# Replacements in a minibinder against a Bacilli acyl-CoA thioesterase

Target, acyl-CoA thioesterase from Bacilli (possibly a single domain): MNYTVKVQWGDTDAAGIVFFPNYYKWMDEATHALFSEIGYPTDQLMKDHLAIPLLETHCVFKQAVSFNVELSIQTSIEFVKEKVFKVNYQFYLEDRLIAEGYGVRAWTSTEGKLKAVPIPEDLRDLLLQHKEEEV

Starting binder: QEAYATIKFFYEGNYLAKAVIIRREAGNTYRYDFYYDEGKLVRIEVTDPNITDAQLAAINKVLQ

A model of the two together, with the target as the first chain:
């Protein structure tokens, strides 16, 4: 799935280069966009006492990016386990890969104590439709 | 060679209890440990040459 952002002035440091925490913001936005697209918008999850908190996130910054460019974020699923799933992200400036990373998240109930719970079968099936193809 | 950052999140009960950032830049590795008590940040441990022991001590005193 593709998610696009335009790098704003506020996303850059004094040198006009993307301040690296913004990649994590954009990876998070890309996951929320995927969940909205597959019929599980994360604001509705919250109302239903569900959440997808991060367990781990990672990004490799391959090339500096300046203000006022458009980044394309390709989002795919690496795996879906019983309670945990991993999302991959590839950032493109035109056709160049300038960053890539991942987020590992737990399907979580917020009723009472915060607890990882099994991913529903319909959500599992929808996520697996976005799994990376093996070469 | 490549710059990266990894963040791990550790939860206890209903709250984030700890976050660990490992950042690599220009051949250097930096580590930040963030400790939370019931959702409130209470302590930071740092391996970052740009943060002095005095600055860290001052931040941690305010957090407690």
């Amino acid at each position: 799935m593709n998610y696009t952002v335009k790098v704003q002035w506020g996303d850059t440091d004094a040198a006009g280069i993307v301040f690296f925490p913004n990649y994590y913001k954009w990876m998070d936005e890309a996951t929320h966009a995927l969940f909205s697209e597959i019929g599980y918008p994360t604001d509705q999850l919250m109302k239903d006492h569900l959440a997808i908190p991060l367990l781990e996130t990672h990004c490799v910054f391959k090339q500096a990016v300046s203000f006022n460019v458009e980044l394309s974020i390709q989002t795919s699923i690496e795996f879906v386990k019983e309670k945990v799933f991993k999302v991959n992200y590839q950032f493109y400036l035109e056709d160049r890969l300038i960053a890539e990373g991942y987020g590992v998240r737990a399907w979580t109930s917020t009723e009472g104590k915060l607890k990882a719970v099994p991913i529903p079968e319909d959500l599992r099936d929808l996520l697996l439709q976005h799994k990376e193809e093996e070469v | 060679q490549e710059a990266y950052a990894t963040i791990k999140f550790f939860y206890e009960g209903n709250y984030l209890a700890k976050a660990v950032i490992i950042r690599r830049e220009a051949g250097n590795t930096y580590r930040y440990d963030f400790y939370y008590d019931e959702g409130k940040l209470v302590r930071i441990e740092v391996t970052d040459p740009n943060i002095t022991d005095a600055q860290l001590a001052a931040i941690n005193k305010v957090l407690q």

Every structure and every effect on binding described here is computed by a predictive model, not measured.

## Candidate 1: A5D+G13F

Problem: Ala5, in the binder's first strand, hydrogen-bonds through its backbone to the target's Tyr24 and Cys59. Binder loop residue Gly13 grazes target Leu114. What do aspartate and phenylalanine do here?

Solution: The pair is predicted to destabilize the complex greatly, and the starting design remains the running best. No reliable binding mode emerges. Aspartate may bury a charge where the strands pair, or the loop may need glycine's flexibility.

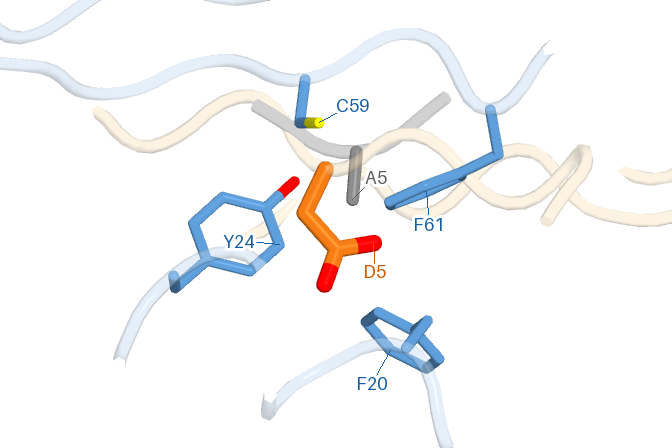
A5D overlaid on the earlier pose, with the old side chain gray, the new one orange, and target Phe20, Tyr24, Cys59 and Phe61 blue. The close-ups each come from a single predicted structure, whose polar contacts are dashed; the discussion ignores those that don't recur across predictions.

## Candidate 2: Y4N+A26G

Problem: The binder's first-strand Tyr4 rests against target His58 and Val60, while its loop residue Ala26 has no lasting contact. How do two smaller residues fare?

Solution: They are predicted to be helpful, and this becomes the running best. Asn4 keeps both contacts, and the backbone of binder Ala5 gains a hydrogen bond to target His58. A smaller neighbor may let the strand settle, though neither replacement is tested alone.

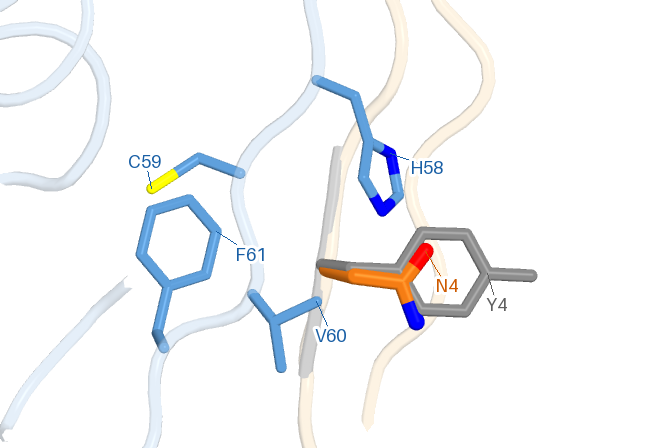
Y4N beside target His58, Cys59, Val60 and Phe61.

## Candidate 3: T6S+Y15L

Problem: Binder Thr6, on the first strand, touches target Glu56 and hydrogen-bonds to target His58. Tyr15, on the binder's second strand, brushes target Leu114. What follows from trimming both?

Solution: The change is predicted to be very harmful and is dropped. The binder's placement becomes uncertain. Serine keeps the hydroxyl but lacks threonine's strand-favoring branch, and Tyr15 might support the binder's fold.

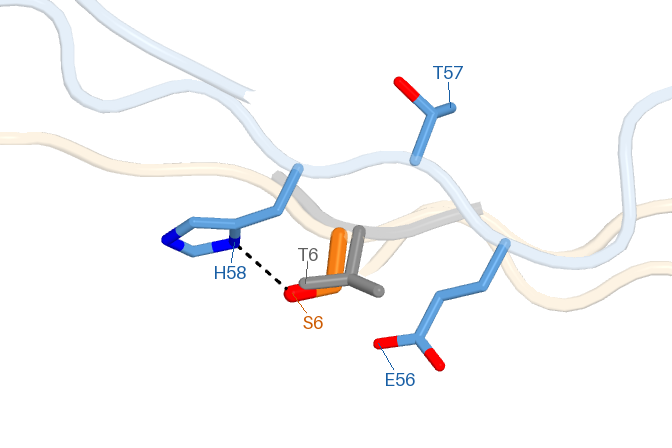
T6S with target Glu56, Thr57 and His58.

## Candidate 4: Y11F+R23N

Problem: The binder's first-strand Tyr11 lies against target Pro53 and Leu114 and hydrogen-bonds to the backbone of target Leu54. Its second-strand Arg23 meets target Phe20. What happens with phenylalanine and asparagine?

Solution: Strong destabilization is predicted, so the running best stands. No convincing pose forms, perhaps because phenylalanine lacks the bonding hydroxyl or asparagine cannot reach as far as arginine.

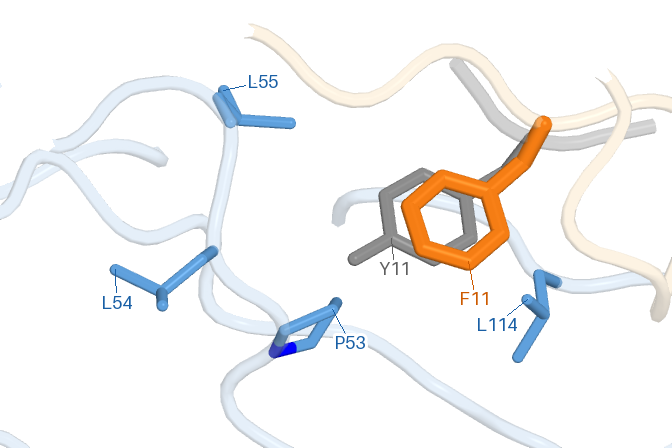
Y11F near target Pro53, Leu54, Leu55 and Leu114.

## Candidate 5: E2K+I7V

Problem: Binder loop residue Glu2 touches target Val60 and forms a salt bridge with target Lys62. The binder's first-strand Ile7 sits against target Tyr24 and Thr57, pairing backbones with the latter. How do a reversed charge and a shorter branch fare?

Solution: Together they are predicted to be very harmful and are discarded. The model cannot place the binder reliably. Lysine probably repels target Lys62, and valine may underfill isoleucine's space.

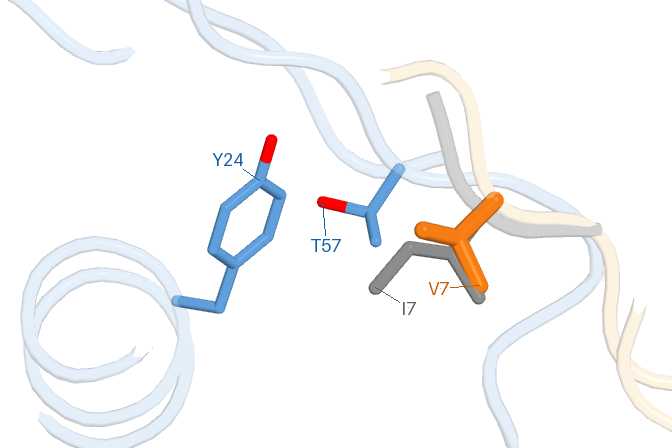
I7V overlaid on the earlier pose, with target Tyr24 and Thr57.

## Candidate 6: N4P+Y11V

Problem: Binder Asn4 contacts target His58 and Val60, and binder Tyr11 bonds to the target's Leu54 backbone. What is expected of proline and valine?

Solution: This candidate is predicted to destabilize the complex severely and is set aside. Its pose is unresolved. Proline lacks a backbone amide hydrogen and may distort the strand, while valine offers neither tyrosine's reach nor its hydroxyl.

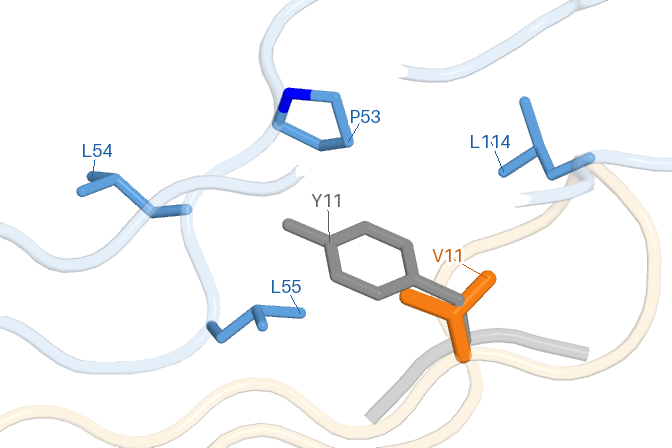
Y11V overlaid on the earlier pose, with target Pro53, Leu54, Leu55 and Leu114.

## Candidate 7: E2L+I7L

Problem: Binder Glu2 pairs with target Lys62, and binder Ile7 leans on target Tyr24 and Thr57. What does leucine do at both positions?

Solution: The prediction is very harmful, leaving the running best unchanged. No dependable arrangement appears. Leucine cannot form the salt bridge, and at position 7 its different branching may suit the strand less well.

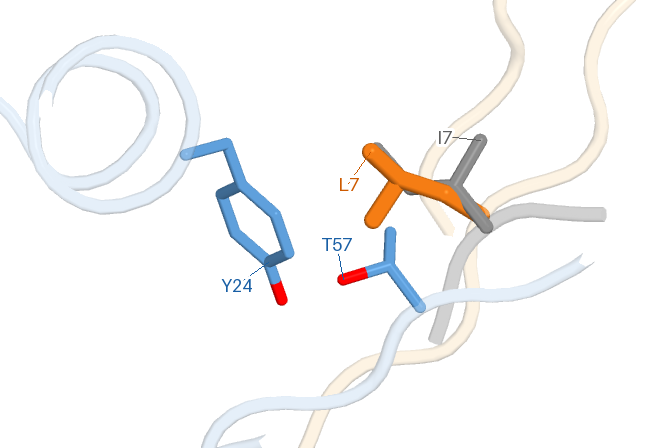
I7L beside target Tyr24 and Thr57.

## Candidate 8: A5L+I7N

Problem: Binder Ala5 bonds through its backbone to target Tyr24, His58 and Cys59, and binder Ile7 touches that same tyrosine. What if the first grows and the second turns polar?

Solution: The complex is predicted to be greatly destabilized, and neither replacement is kept. With the pose uncertain, crowding by leucine and lost nonpolar packing at position 7 are both plausible causes.

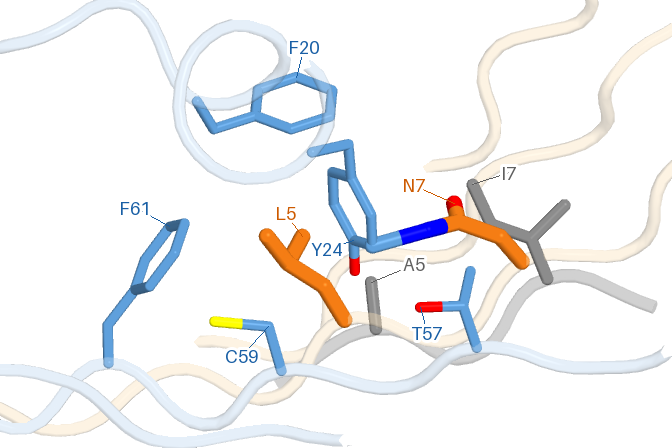
A5L+I7N among target Phe20, Tyr24, Thr57, Cys59 and Phe61.

## Candidate 9: E2Q+I7E

Problem: Binder Glu2 offers its charge to target Lys62, while binder Ile7 covers target Tyr24 and Thr57. What comes of moving the acid from position 2 to 7?

Solution: The move is predicted to be very harmful and is not retained. The binder finds no clear seat. Glutamine gives up the ion pair, and glutamate may be poorly hydrated against the target's aromatic ring.

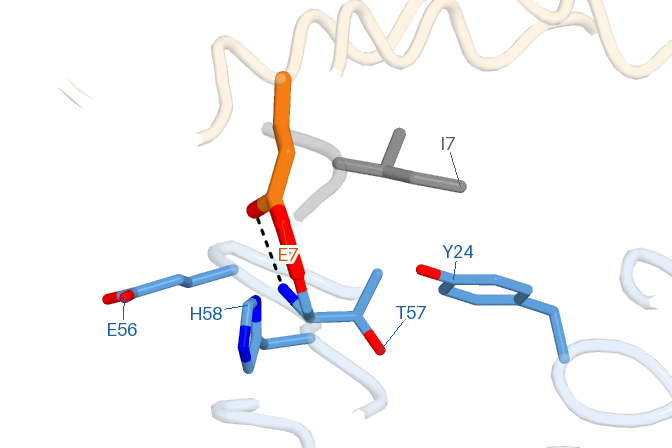
I7E with target Tyr24, Glu56, Thr57 and His58.

## Candidate 10: K40R+A58F

Problem: Neither Lys40, on the binder's fourth strand, nor Ala58, on its helix, steadily touches the target. What do arginine and phenylalanine change?

Solution: They are predicted to stabilize the complex greatly and join Y4N+A26G in the running best. Phe58 nestles against target Phe19, Pro21 and Asn22, whereas Arg40 makes no lasting contact. The ring probably helps by covering a largely nonpolar patch, although its effect is not isolated.

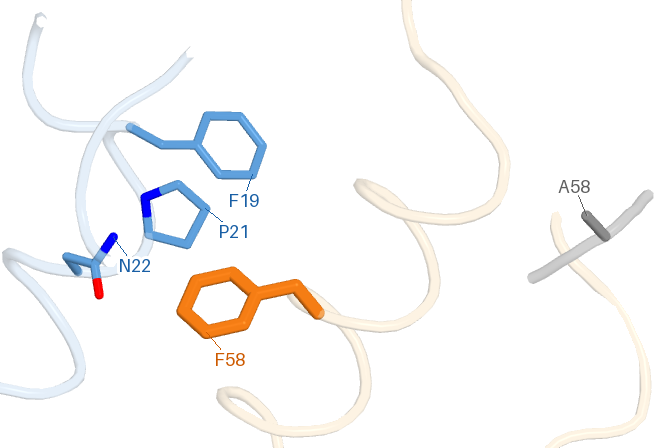
A58F with target Phe19, Pro21 and Asn22, the old binder overlaid on the new pose.

## Candidate 11: I7L+Y11L

Problem: Binder Ile7 meets target Tyr24 and Thr57. Binder Tyr11 now rests on target Pro53 and Leu54, keeping its hydrogen bond. How do two leucines fare in this setting?

Solution: They are predicted to be very harmful and are dropped. Leu7 retains isoleucine's contacts, but Leu11 only skims target Leu114. Binder Ala5 loses packing against target Phe20 and Phe61, as does binder Phe9 against target Leu55. Losing tyrosine seems the likelier cause, though Leu7 could also shift the strand.

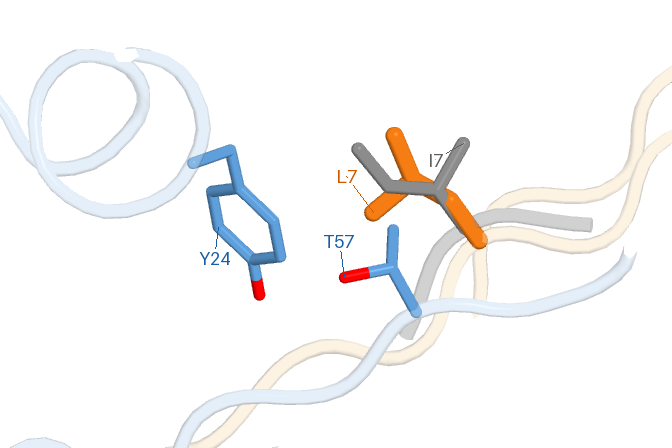
I7L with target Tyr24 and Thr57.

## Candidate 12: E2D+I59M

Problem: Binder Glu2 contacts target Val60 and Lys62, and Ile59 on the binder's helix lies against target Phe19 and Pro21. What follows from two chemically similar replacements?

Solution: A large destabilization is predicted, and the running best holds. Asp2 preserves the salt bridge, but Met59 has no steady contact, and binder Ala5 and Tyr11 lose some packing. Flexible methionine may seat the helix less well than isoleucine, though aspartate could contribute.

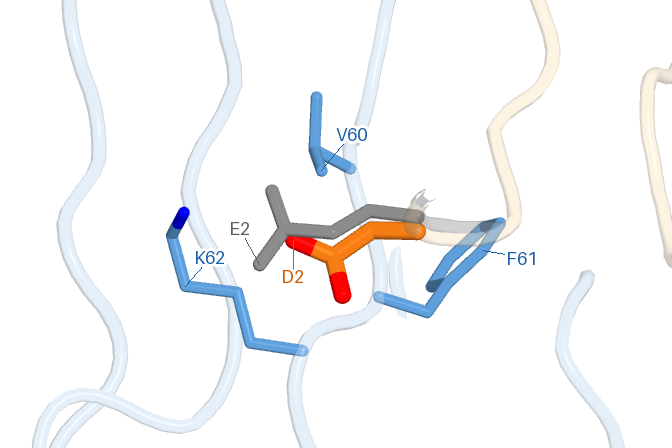
E2D near target Val60, Phe61 and Lys62.

## Candidate 13: Y11F+Q55F

Problem: Binder Tyr11 hydrogen-bonds to target Leu54, and the binder's helical Gln55 touches target Phe19. What does phenylalanine do at each?

Solution: This pair is predicted to be very harmful and is discarded. Phe11 loses steady contact, and Phe55 meets target Asp13 instead. Binder Gly13 loses a backbone bond to target Leu114, and binder Phe58 leaves target Phe19. The hydroxyl may anchor this end of the strand, and the added ring may displace the helix.

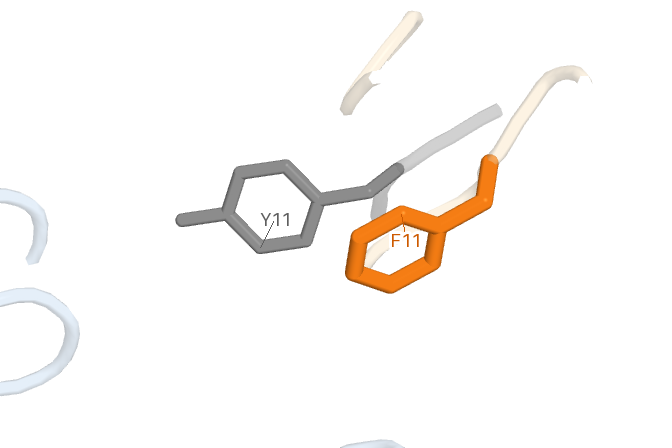
Y11F, the old binder overlaid on the new pose, with no target residue near enough to draw.

## Candidate 14: A5Q+N14W

Problem: Binder Ala5 tucks against target Phe20 and Phe61. Binder loop residue Asn14 touches target Lys113 and bonds to the target's Leu114 backbone. How do larger side chains fare?

Solution: They are predicted to destabilize the complex sharply and are not kept. No trustworthy pose remains. Glutamine may overfill a methyl-sized space, and tryptophan probably cannot reproduce asparagine's hydrogen bond.

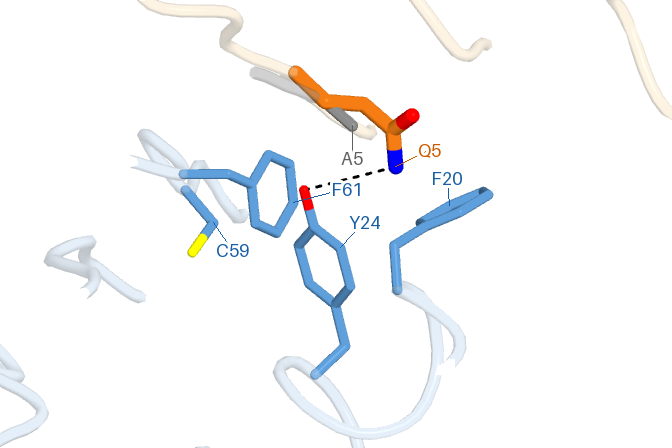
A5Q among target Phe20, Tyr24, Cys59 and Phe61.

## Candidate 15: A3D+I7D

Problem: Binder Ala3, just before the first strand, touches target Phe61 and pairs with its backbone. Binder Ile7 contacts target Tyr24 and Thr57. What do two aspartates bring?

Solution: Their predicted effect is very harmful, so the running best stays. The binding mode is uncertain. Aspartate favors strands poorly, and both replacements would put charge beside aromatic surfaces.

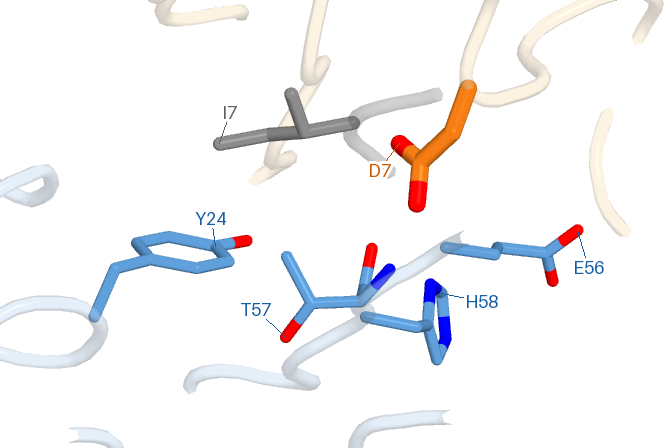
I7D overlaid on the earlier pose, with target Tyr24, Glu56, Thr57 and His58.

## Candidate 16: T6I+R23E

Problem: Binder Thr6 touches target Glu56 and bonds to target His58, while binder Arg23 lies against target Phe20. What happens with isoleucine and glutamate?

Solution: The candidate is predicted to destabilize the complex greatly and is dropped. It has no well-defined pose. Isoleucine keeps the branch but loses the hydroxyl, and glutamate may suit an aromatic ring less well than arginine.

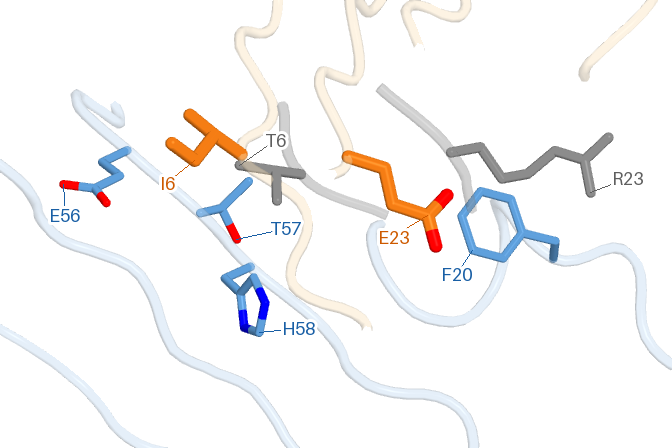
T6I+R23E with target Phe20, Glu56, Thr57 and His58.

## What the predictions favor

The overall best carries Y4N+A26G+K40R+A58F. Its interface is modelled with confidence, and its complex is predicted to be far more stable than the starting one.

Final binder: QEANATIKFFYEGNYLAKAVIIRREGGNTYRYDFYYDEGRLVRIEVTDPNITDAQLAFINKVLQ

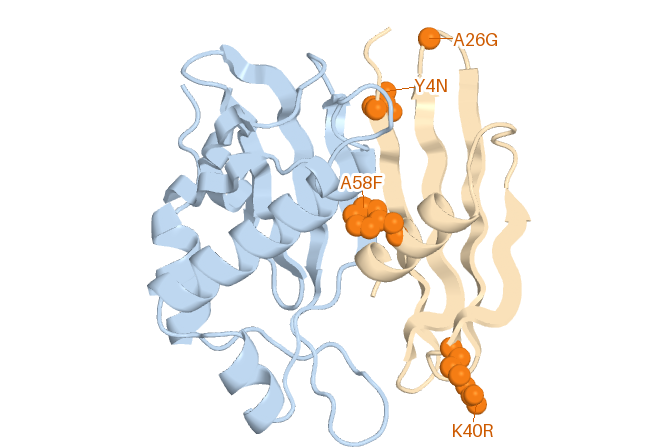
The final complex, with the target pale blue, the binder pale orange, and side chains that differ from the start as orange spheres.

The predictions favor a binder strand that pairs backbones with target Leu55, Thr57, Cys59 and Phe61. Along this stretch, the preferred binder has acidic Glu2, small Ala3 and Ala5, a branched hydroxyl at Thr6, nonpolar Ile7 and Phe9, and a hydrogen-bonding ring at Tyr11. Position 4 needs no ring. Binder Gly13 and Asn14 hold the target's Leu114 backbone, and binder Arg23 covers target Phe20.

They also favor nonpolar helix residues, binder Phe58 and Ile59, over target Phe19 and Pro21, with binder Gln55 alongside.

Because replacements come in pairs, each single-position preference is an inference. With that caution, the predictions argue against proline in the pairing strand, bulk at position 5, acids at 3, 5 or 7, and even conservative replacements of binder Thr6, Ile7, Tyr11 or Ile59.